Designing a nanobody against Gar1

The target is Gar1, an H/ACA RNA-protein complex protein from the TACK group of archaea: MKNIGKIVHYTKFKVFVAESKRMVPLNTSIYDDRKRKIGVVTDVIGPINKPYLVIKPLVNKPEKYVGKEIYVLRVK

The starting binder is a nanobody of 124 residues: QVQLQESGGGLVQAGGSLRLSCTVSGRDIDRSAIGWFRQAAGKGREFVAAMDGLIRKTYHTDSVKGRFTISKDSAKNTMYLQMNSLKPEDTAVYYCAHLGRLGNTQSEGSYSNWGQGTQVTVSS

In silico complex, binder last:
């Protein structure tokens, strides 16, 4: 797994917003540092050189994940 | 369908201030990226400033940084551009626009919906 960034917000729209080191495809699975799937990318926004991910959470109590690093499986 | 309407343009002396408004319909500004562009006579449109409501970040071109400030009123679904210390070089038609899903916040080609524009004229 590869560290790609961290969750910076959990919004009133019930999505994570994460900063990312790179662009990732829509529908990419997002994992925590314990290799558990915590969400799915639904949008990529912001500047191309500093992208942000919009992530649908798949966890209980999403608020606890703000500030946590996020990971992807090996990308092509 | 996102629609945008600018207002607040006018004539102002150099050194003066003006506040532009961008009222948005069809999308919540707290989930949207809205940018300001300007076009001087005979020139292309250039990026001025933007706010992404979901990321909670603002962006400014270097020439306006420290002089122009973006703010919002979520209840009115309206973004504001406060323009201080205006210079004759700031004279232009100012447009607000809605950013598409993926793109460069500073590139006009990344914006999918545009307002009609409001004229700002700064006299020397």
């Amino acid at each position: 797994m590869k560290n790609i960034g961290k969750i910076v917000h959990y919004t009133k729209f019930k999505v994570f917003v994460a900063e990312s080191k790179r662009m990732v495809p829509l529908n990419t699975s997002i994992y925590d540092d314990r290799k558990r799937k915590i969400g799915v990318v639904t949008d990529v926004i912001g500047p191309i050189n500093k992208p942000y991910l919009v992530i649908k959470p798949l966890v209980n109590k999403p608020e606890k994940y703000v500030g946590k690093e996020i990971y992807v499986l090996r990308v092509k | 369908q996102v629609q945008l309407q600018e207002s607040g343009g006018g004539l102002v002396q150099a050194g003066g201030s003006l506040r532009l408004s961008c009222t948005v319909s069809g999308r919540d500004i707290d989930r949207s990226a809205i940018g300001w562009f300007r076009q001087a006579a005979g020139k292309g449109r250039e990026f001025v400033a933007a706010m992404d409501g979901l990321i909670r970040k603002t962006y400014h071109t270097d020439s306006v940084k420290g002089r122009f400030t973006i703010s919002k009123d979520s209840a009115k679904n309206t973004m504001y551009l406060q323009m201080n210390s205006l210079k004759p070089e700031d004279t232009a038609v100012y447009y607000c626009a809605h950013l598409g899903r993926l793109g460069n916040t500073q590139s006009e080609g990344s914006y999918s919906n545009w307002g009609q524009g409001t004229q700002v004229t700064v006299s020397s």

Residues are numbered sequentially along each chain, not by an antibody scheme. All structures and outcomes here are computed predictions, and none has been checked by experiment.

The site is a largely nonpolar surface of strands and loops, including target Val17, Tyr52, Val54 and the stretch from Asp43 to Pro47. Target Lys12 and Phe13 lie in one neighbouring loop, and Met23 to Leu26 in another. The binder's CDR1 gathers around target Phe13, its CDR2 lies across target Ile45 and Tyr52, and its CDR3 reaches target Met23, Asp43 and Val44. Every change is made in the binder and judged against the working design, the best so far, which at first is the starting sequence.

1. The first design changes aspartate 28 to glutamate and isoleucine 55 to glutamate. This binder is predicted to bind far more weakly than the working design. Asp28, in CDR1, rests against target Phe13. Ile55, in CDR2, packs on target Ile45 and Tyr52 and makes a backbone hydrogen bond to target His9. The variant has no reliable pose. Placing a carboxylate against nonpolar side chains is a likely cost, although the two changes cannot be separated.

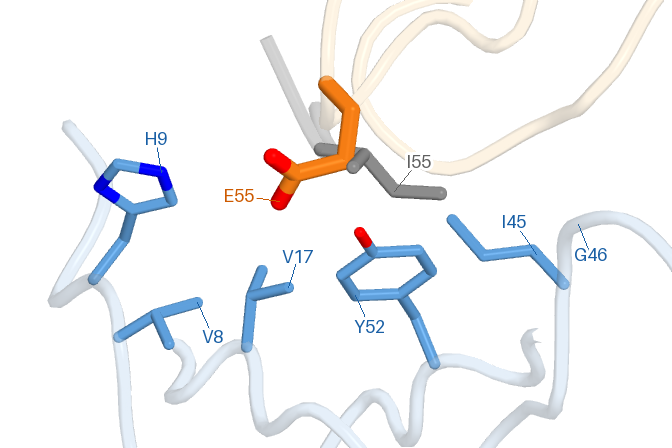
Isoleucine 55 to glutamate near target His9, Val17, Ile45 and Tyr52, with the old side chain gray, the new one orange and target residues blue. In every panel, a dashed line is a polar contact in that particular model; a bond that most other predictions lack is treated as absent in the text.

2. The variant with aspartate 28 to leucine and leucine 102 to tyrosine shows greatly reduced predicted binding. Leu102, in CDR3, ordinarily lies against target Met23 and Val44, and Asp28 against target Phe13. With both replaced, the model cannot place the binder with confidence. A rigid aromatic ring may fit poorly where the leucine sits, but losing the charge at 28 could also be responsible.

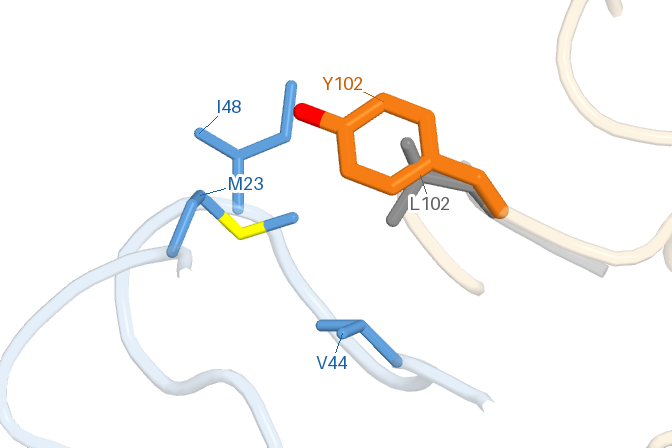
Leucine 102 to tyrosine, with target Met23, Val44 and Ile48.

3. Following the change of glutamate 108 to proline, the target is expected to be bound better than by the working design. Neither residue at this CDR3 position makes a steady contact with the target, so contacts do not explain the gain. Proline restricts the backbone and may help hold the loop in a useful shape, and removing a negative charge may also matter. This becomes the working design.

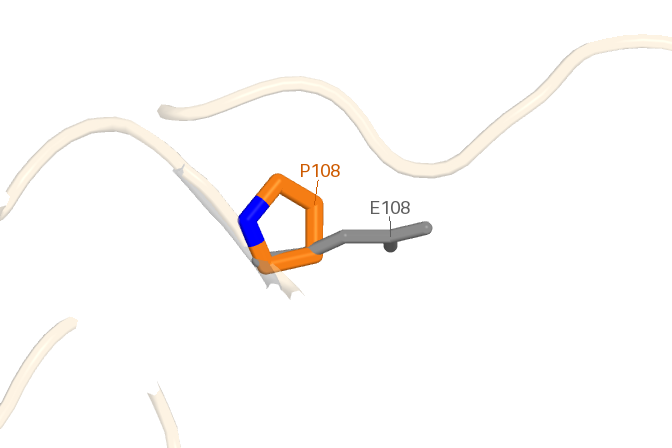
Glutamate 108 to proline, with the old binder laid onto the new pose and no target residue close enough to draw.

4. A design with arginine 56 to glycine and glutamine 106 to tryptophan is set against the working design, and its predicted binding is far inferior. Arg56, in CDR2, packs on target His9, while Gln106, in CDR3, has no lasting contact. No dependable pose emerges for the variant. One change removes a contacting side chain and the other adds considerable bulk, and either might upset the fit. Both are set aside.

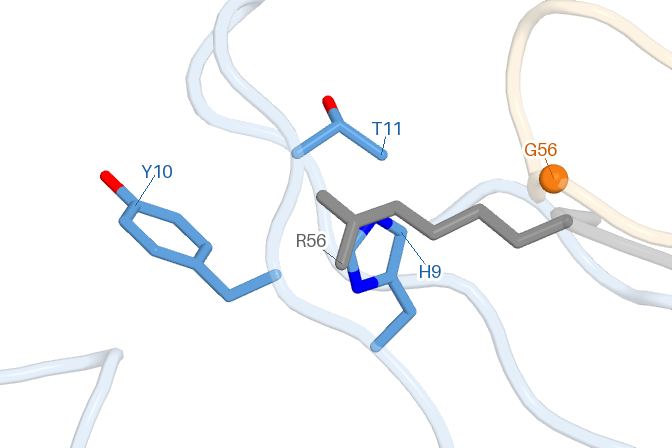
Arginine 56 to glycine, with target His9, Tyr10 and Thr11.

5. All told, the arginine 31 to leucine variant is predicted to bind the target much more weakly. Arg31, in CDR1, lies against the ring of target Phe13. Leucine might seem a natural partner for that ring, yet the complex is no longer modelled with confidence. Arginine offers a long chain and a flat, positive tip that can stack on aromatic rings, so the position may need more than a nonpolar surface.

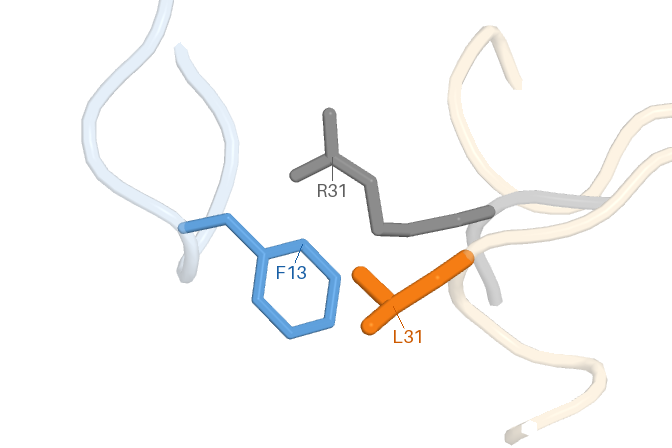
Arginine 31 to leucine beside target Phe13.

6. The next design changes arginine 56 to tyrosine. This binder is expected to bind far more weakly than the working design. The packing of Arg56 on target His9 gives way to an uncertain pose, and here a single change is responsible. A stiff ring may be unable to follow the path of the flexible arginine, or the charge may be missed.

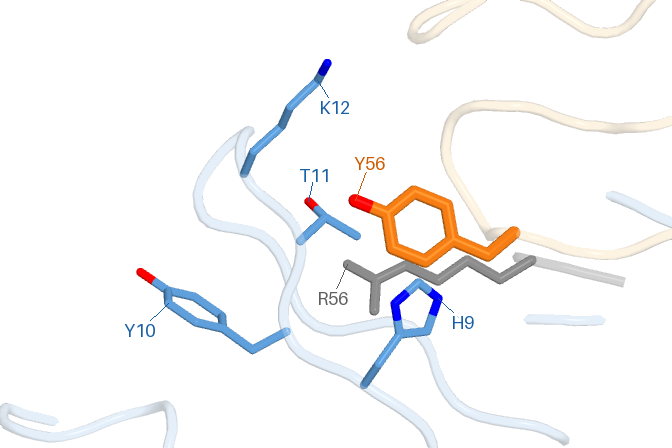
Arginine 56 to tyrosine, with target His9, Tyr10, Thr11 and Lys12.

7. The aspartate 30 to glycine variant shows reduced binding in the prediction. Asp30, in CDR1, packs on target Lys12 and Phe13 and forms a salt bridge with the lysine. Glycine can supply neither the side-chain packing nor the charge, and it may loosen the loop. The variant's placement is uncertain, which suggests that Asp30 helps secure the present pose.

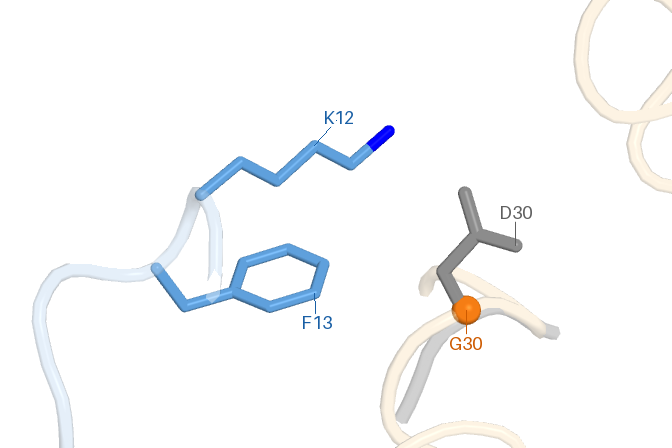
Aspartate 30 to glycine, with target Lys12 and Phe13.

8. Following the change of aspartate 52 to alanine, the target is predicted to be bound about as well as before. Asp52, in CDR2, has no steady contact, and the alanine only grazes target Ile45, but the pose shifts. Binder Leu54 trades target Val17 for Val54, Ile55 picks up Val17, and Lys57 gains a hydrogen bond to target Tyr52. Meanwhile binder Asp28 leaves target Phe13, and Asp30 stops packing on target Lys12. Gains in CDR2 appear to offset losses in CDR1, and the working design keeps Asp52.

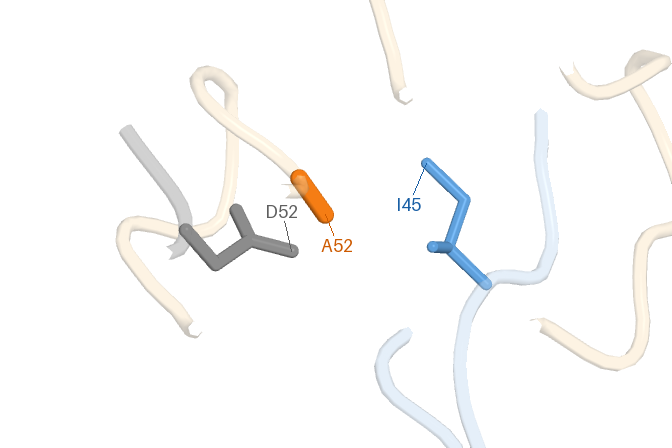
Aspartate 52 to alanine near target Ile45.

9. When a design with aspartate 28 to tyrosine and aspartate 30 to tryptophan is compared with the working design, its predicted binding proves far inferior. Both aspartates touch target Phe13, and Asp30 pairs with target Lys12. The aromatic replacements yield no convincing pose. They remove the salt bridge and may crowd the loop, though the share of each is unknown.

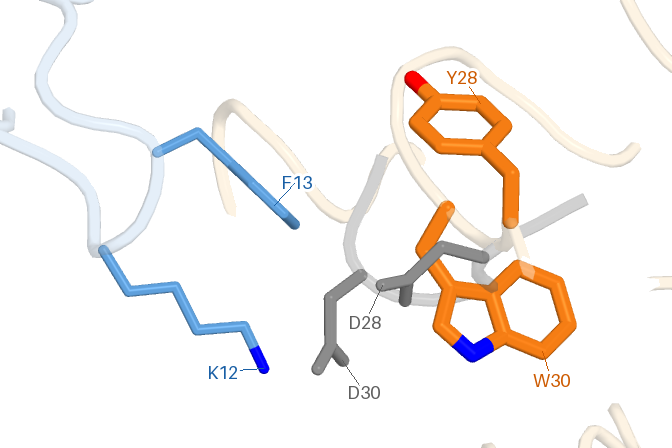
Aspartate 28 to tyrosine and aspartate 30 to tryptophan, with target Lys12 and Phe13.

10. Overall, the arginine 31 to tyrosine variant is computed to bind much more weakly. Tyrosine could in principle stack on target Phe13 in place of the arginine, but the model finds no settled arrangement. As neither leucine nor tyrosine serves, the charge or flexible reach of Arg31 probably matters.

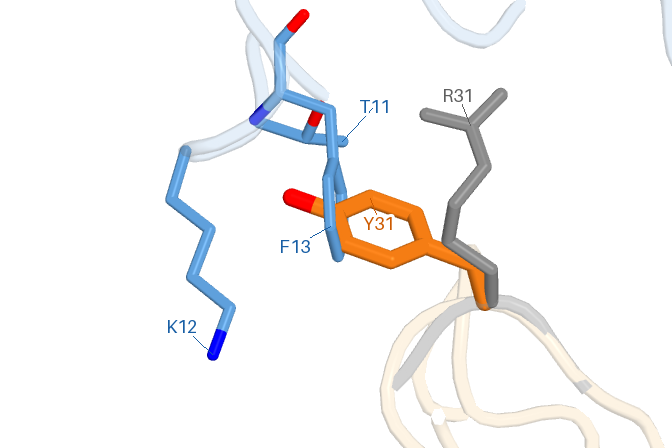
Arginine 31 to tyrosine near target Thr11, Lys12 and Phe13, with the variant laid onto the earlier design's pose.

11. This design changes arginine 101 to methionine and glycine 103 to leucine, both in CDR3. It is predicted to bind far more weakly than the working design. Arg101 forms a salt bridge with target Asp43, and Gly103 makes a backbone hydrogen bond with target Gly46. The variant cannot be positioned reliably. Methionine lacks the charge, and a side chain at 103 may keep the two backbones apart; either could account for the loss.

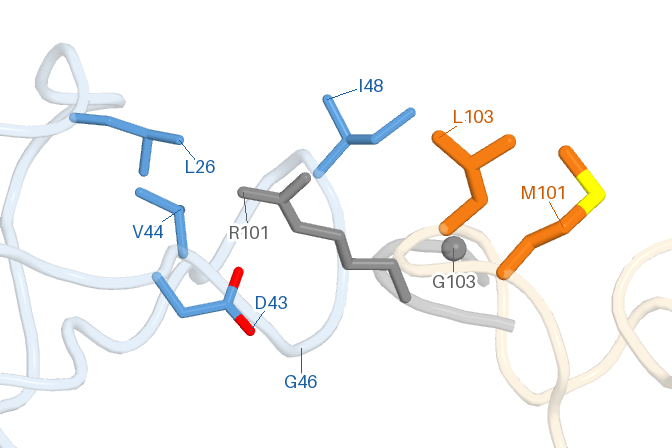
Arginine 101 to methionine and glycine 103 to leucine, with target Leu26, Asp43, Val44, Gly46 and Ile48.

12. The variant with aspartate 52 to alanine and leucine 102 to arginine shows greatly improved predicted binding. Leu102 packs on target Met23, Val44, Ile45 and Gly46. Arg102 keeps Met23 and Val44, reaches target Leu26, and hydrogen-bonds to the backbone of target Val24. Its long chain thus covers nonpolar surface while its polar tip finds a partner. Ala52 again just brushes target Ile45, and the pose shifts. Binder Ile55, Lys57 and Tyr59 gain packing on target Val17, Tyr52 and Pro47 respectively, while Asp28 loses target Phe13 and Asp30 loses target Lys12, salt bridge included. Since Ala52 alone makes little difference in design 8, the arginine is the likelier source of the gain, although it may depend on the alanine. Both changes join Pro108 in the working design.

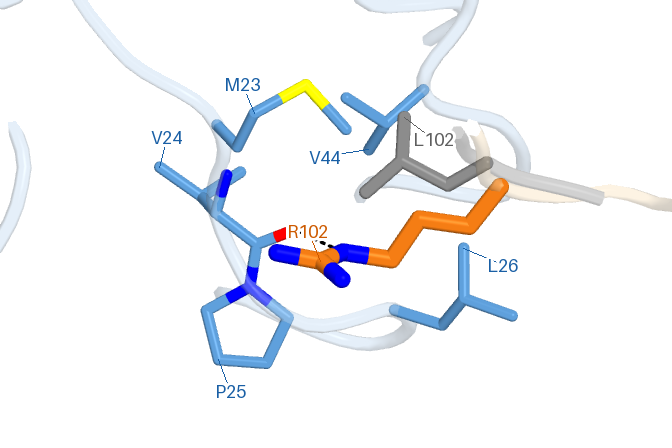
Leucine 102 to arginine among target Met23, Val24, Pro25, Leu26 and Val44, with the old binder laid onto the new pose.

13. Following the changes of arginine 31 to aspartate and glutamine 106 to valine, the target is expected to be bound far worse. Asp31 still packs on target Phe13, while Val106 gives up the glutamine's faint contact with target Pro47. Binder Asp30, Leu54 and Arg56 even gain contacts with target Phe13, Thr11 and His9 respectively, so the contacts alone do not explain the result. Reversing the charge at 31 is a plausible cause, given the earlier replacements there, but valine may contribute.

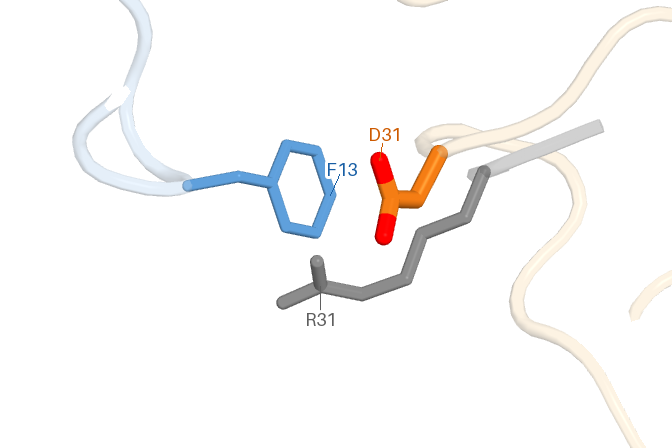
Arginine 31 to aspartate beside target Phe13.

14. Set against the working design, the variant with aspartate 30 to isoleucine and lysine 57 to tyrosine has far inferior predicted binding. Asp30 now only skims target Phe13, whereas Lys57, in CDR2, lies along target Tyr52. The new pair leaves the pose unresolved. A ring may not fit where the slender lysine does, and Asp30 may still help shape CDR1.

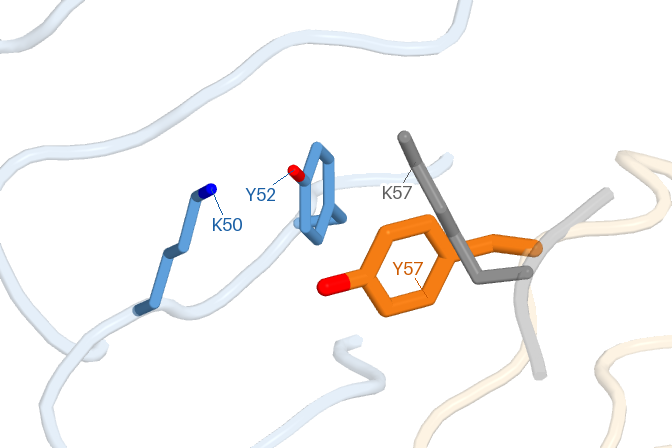
Lysine 57 to tyrosine, with target Lys50 and Tyr52.

15. Taken as a whole, the threonine 105 to tyrosine variant is predicted to bind much more weakly. Thr105, in CDR3, packs on target Gly46 and forms a backbone hydrogen bond with it. With tyrosine, no trustworthy pose is found. Backbone pairing requires a close approach, which a large ring probably obstructs.

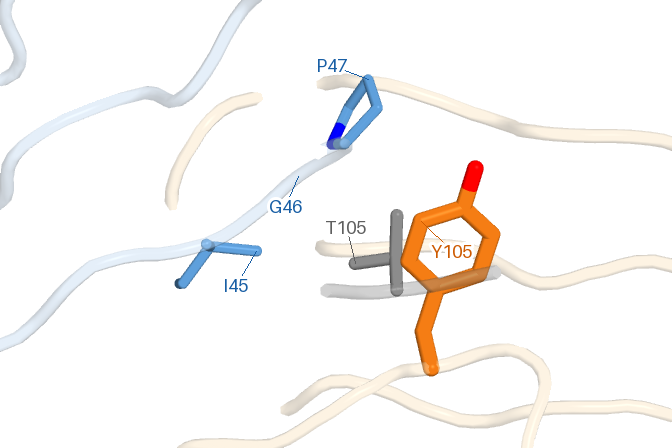
Threonine 105 to tyrosine, with target Ile45, Gly46 and Pro47.

16. Here the design changes arginine 56 to glycine and glutamine 106 to phenylalanine. This binder is predicted to bind about as strongly as the working design. Arg56 by now has only glancing contact with target Thr11 and Lys12, which glycine loses, and Phe106 packs on target Pro47, which the glutamine hardly reaches. Binder Thr105 gains a hydrogen bond to the backbone of target Gly46 as Gly103 loses its own. Gly56 is evidently tolerable here, unlike the pair in design 4, but both its partner change and the background differ. Neither change is retained.

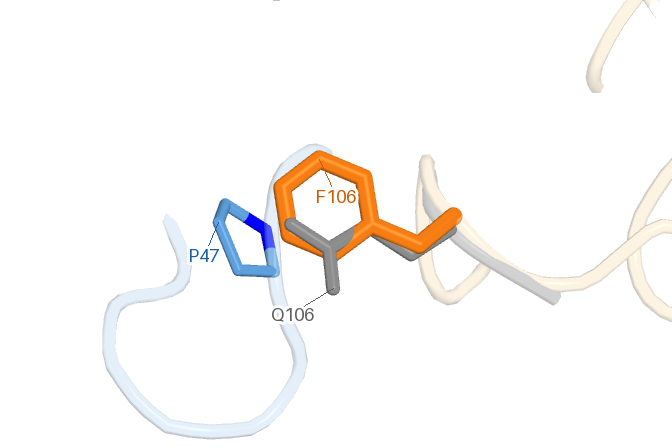
Glutamine 106 to phenylalanine beside target Pro47.

17. The variant with alanine 33 to lysine and threonine 105 to serine shows sharply reduced predicted binding. Ala33, in CDR1, sits against target Ile45, and Thr105 against target Gly46. The model gives no assured placement for the variant. A long, charged lysine seems ill suited to a close nonpolar contact, but the loss of the threonine's methyl group may count too.

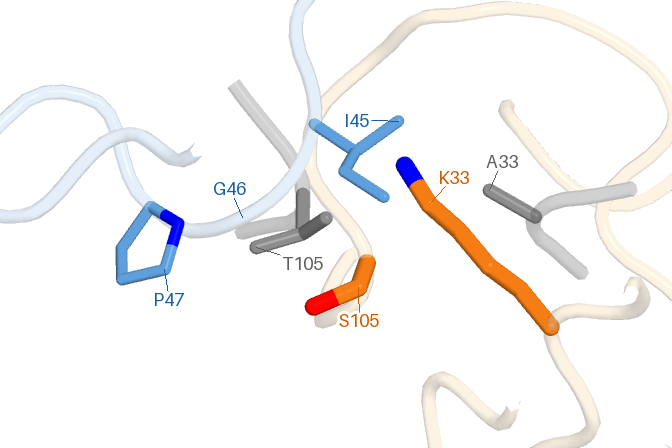
Alanine 33 to lysine and threonine 105 to serine, with target Ile45, Gly46 and Pro47.

18. After the change of arginine 31 to glycine, the target is expected to be bound far worse than by the working design. Gly31 scarcely meets target Phe13. Binder Asp30 takes up packing on that ring, apparently without compensating, and Arg101 loses its contact with target Leu26. Arg31 therefore seems to matter in the shifted pose as well.

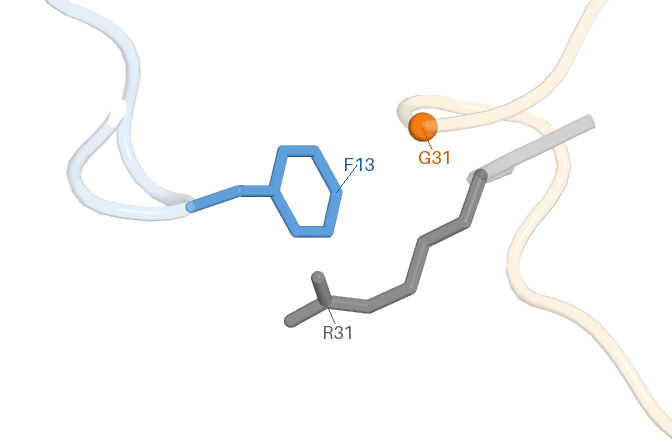
Arginine 31 to glycine beside target Phe13.

19. A design with leucine 54 to threonine and tyrosine 59 to aspartate is compared with the working design, and its predicted binding is far inferior. In CDR2, Leu54 packs on target Phe13 and Val54, and Tyr59 on target Pro47. No firm pose remains after the changes. Both put a smaller, more polar side chain against nonpolar surface, a likely penalty that cannot be divided between them.

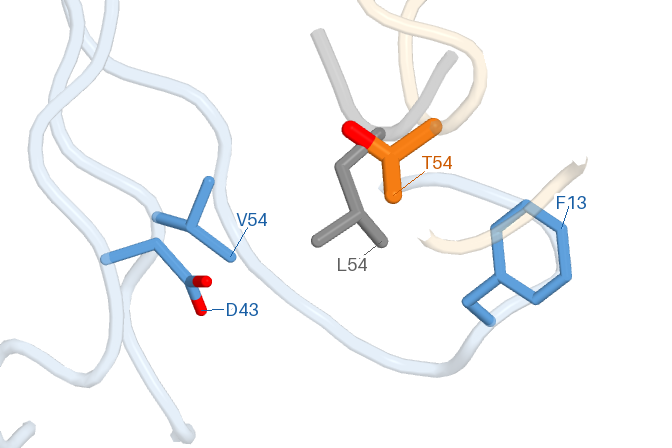
Leucine 54 to threonine near target Phe13, Asp43 and Val54, with the variant laid onto the earlier design's pose.

The best overall is design 12, which carries aspartate 52 to alanine, leucine 102 to arginine and glutamate 108 to proline. It is predicted to bind far better than the starting nanobody, with moderate confidence in the modelled interface.

Its sequence is: QVQLQESGGGLVQAGGSLRLSCTVSGRDIDRSAIGWFRQAAGKGREFVAAMAGLIRKTYHTDSVKGRFTISKDSAKNTMYLQMNSLKPEDTAVYYCAHLGRRGNTQSPGSYSNWGQGTQVTVSS

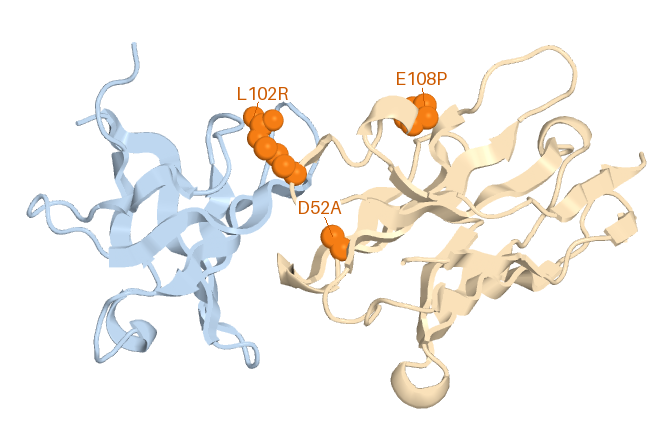
The final complex, with the target pale blue, the binder pale orange and the side chains that differ from the start as orange spheres.

For this target, the predictions favor a CDR3 that pairs closely with the backbone of target Val44 and Gly46 through binder Arg101, Gly103 and Thr105, with small residues at 103 and 105. Arg101 also lies against target Leu26 and Asp43. At 102 they favor arginine, tested together with Ala52, which covers target Met23, Leu26 and Val44 and bonds to the backbone of Val24. Proline is favored at 108, away from the contacts.

In CDR1, the predictions favor Arg31 against target Phe13 and a small Ala33 against target Ile45. In CDR2 they favor nonpolar Leu54 and Ile55 over the target's strands, with Lys57 along target Tyr52 and Tyr59 on target Pro47, although the evidence for these and for Ala33 comes from paired changes. They argue against replacing Arg31, against tyrosine at 56 or 105, and, less certainly, against short polar or charged side chains on the nonpolar patch. Added bulk or hydrophobicity alone brings no predicted gain in these designs.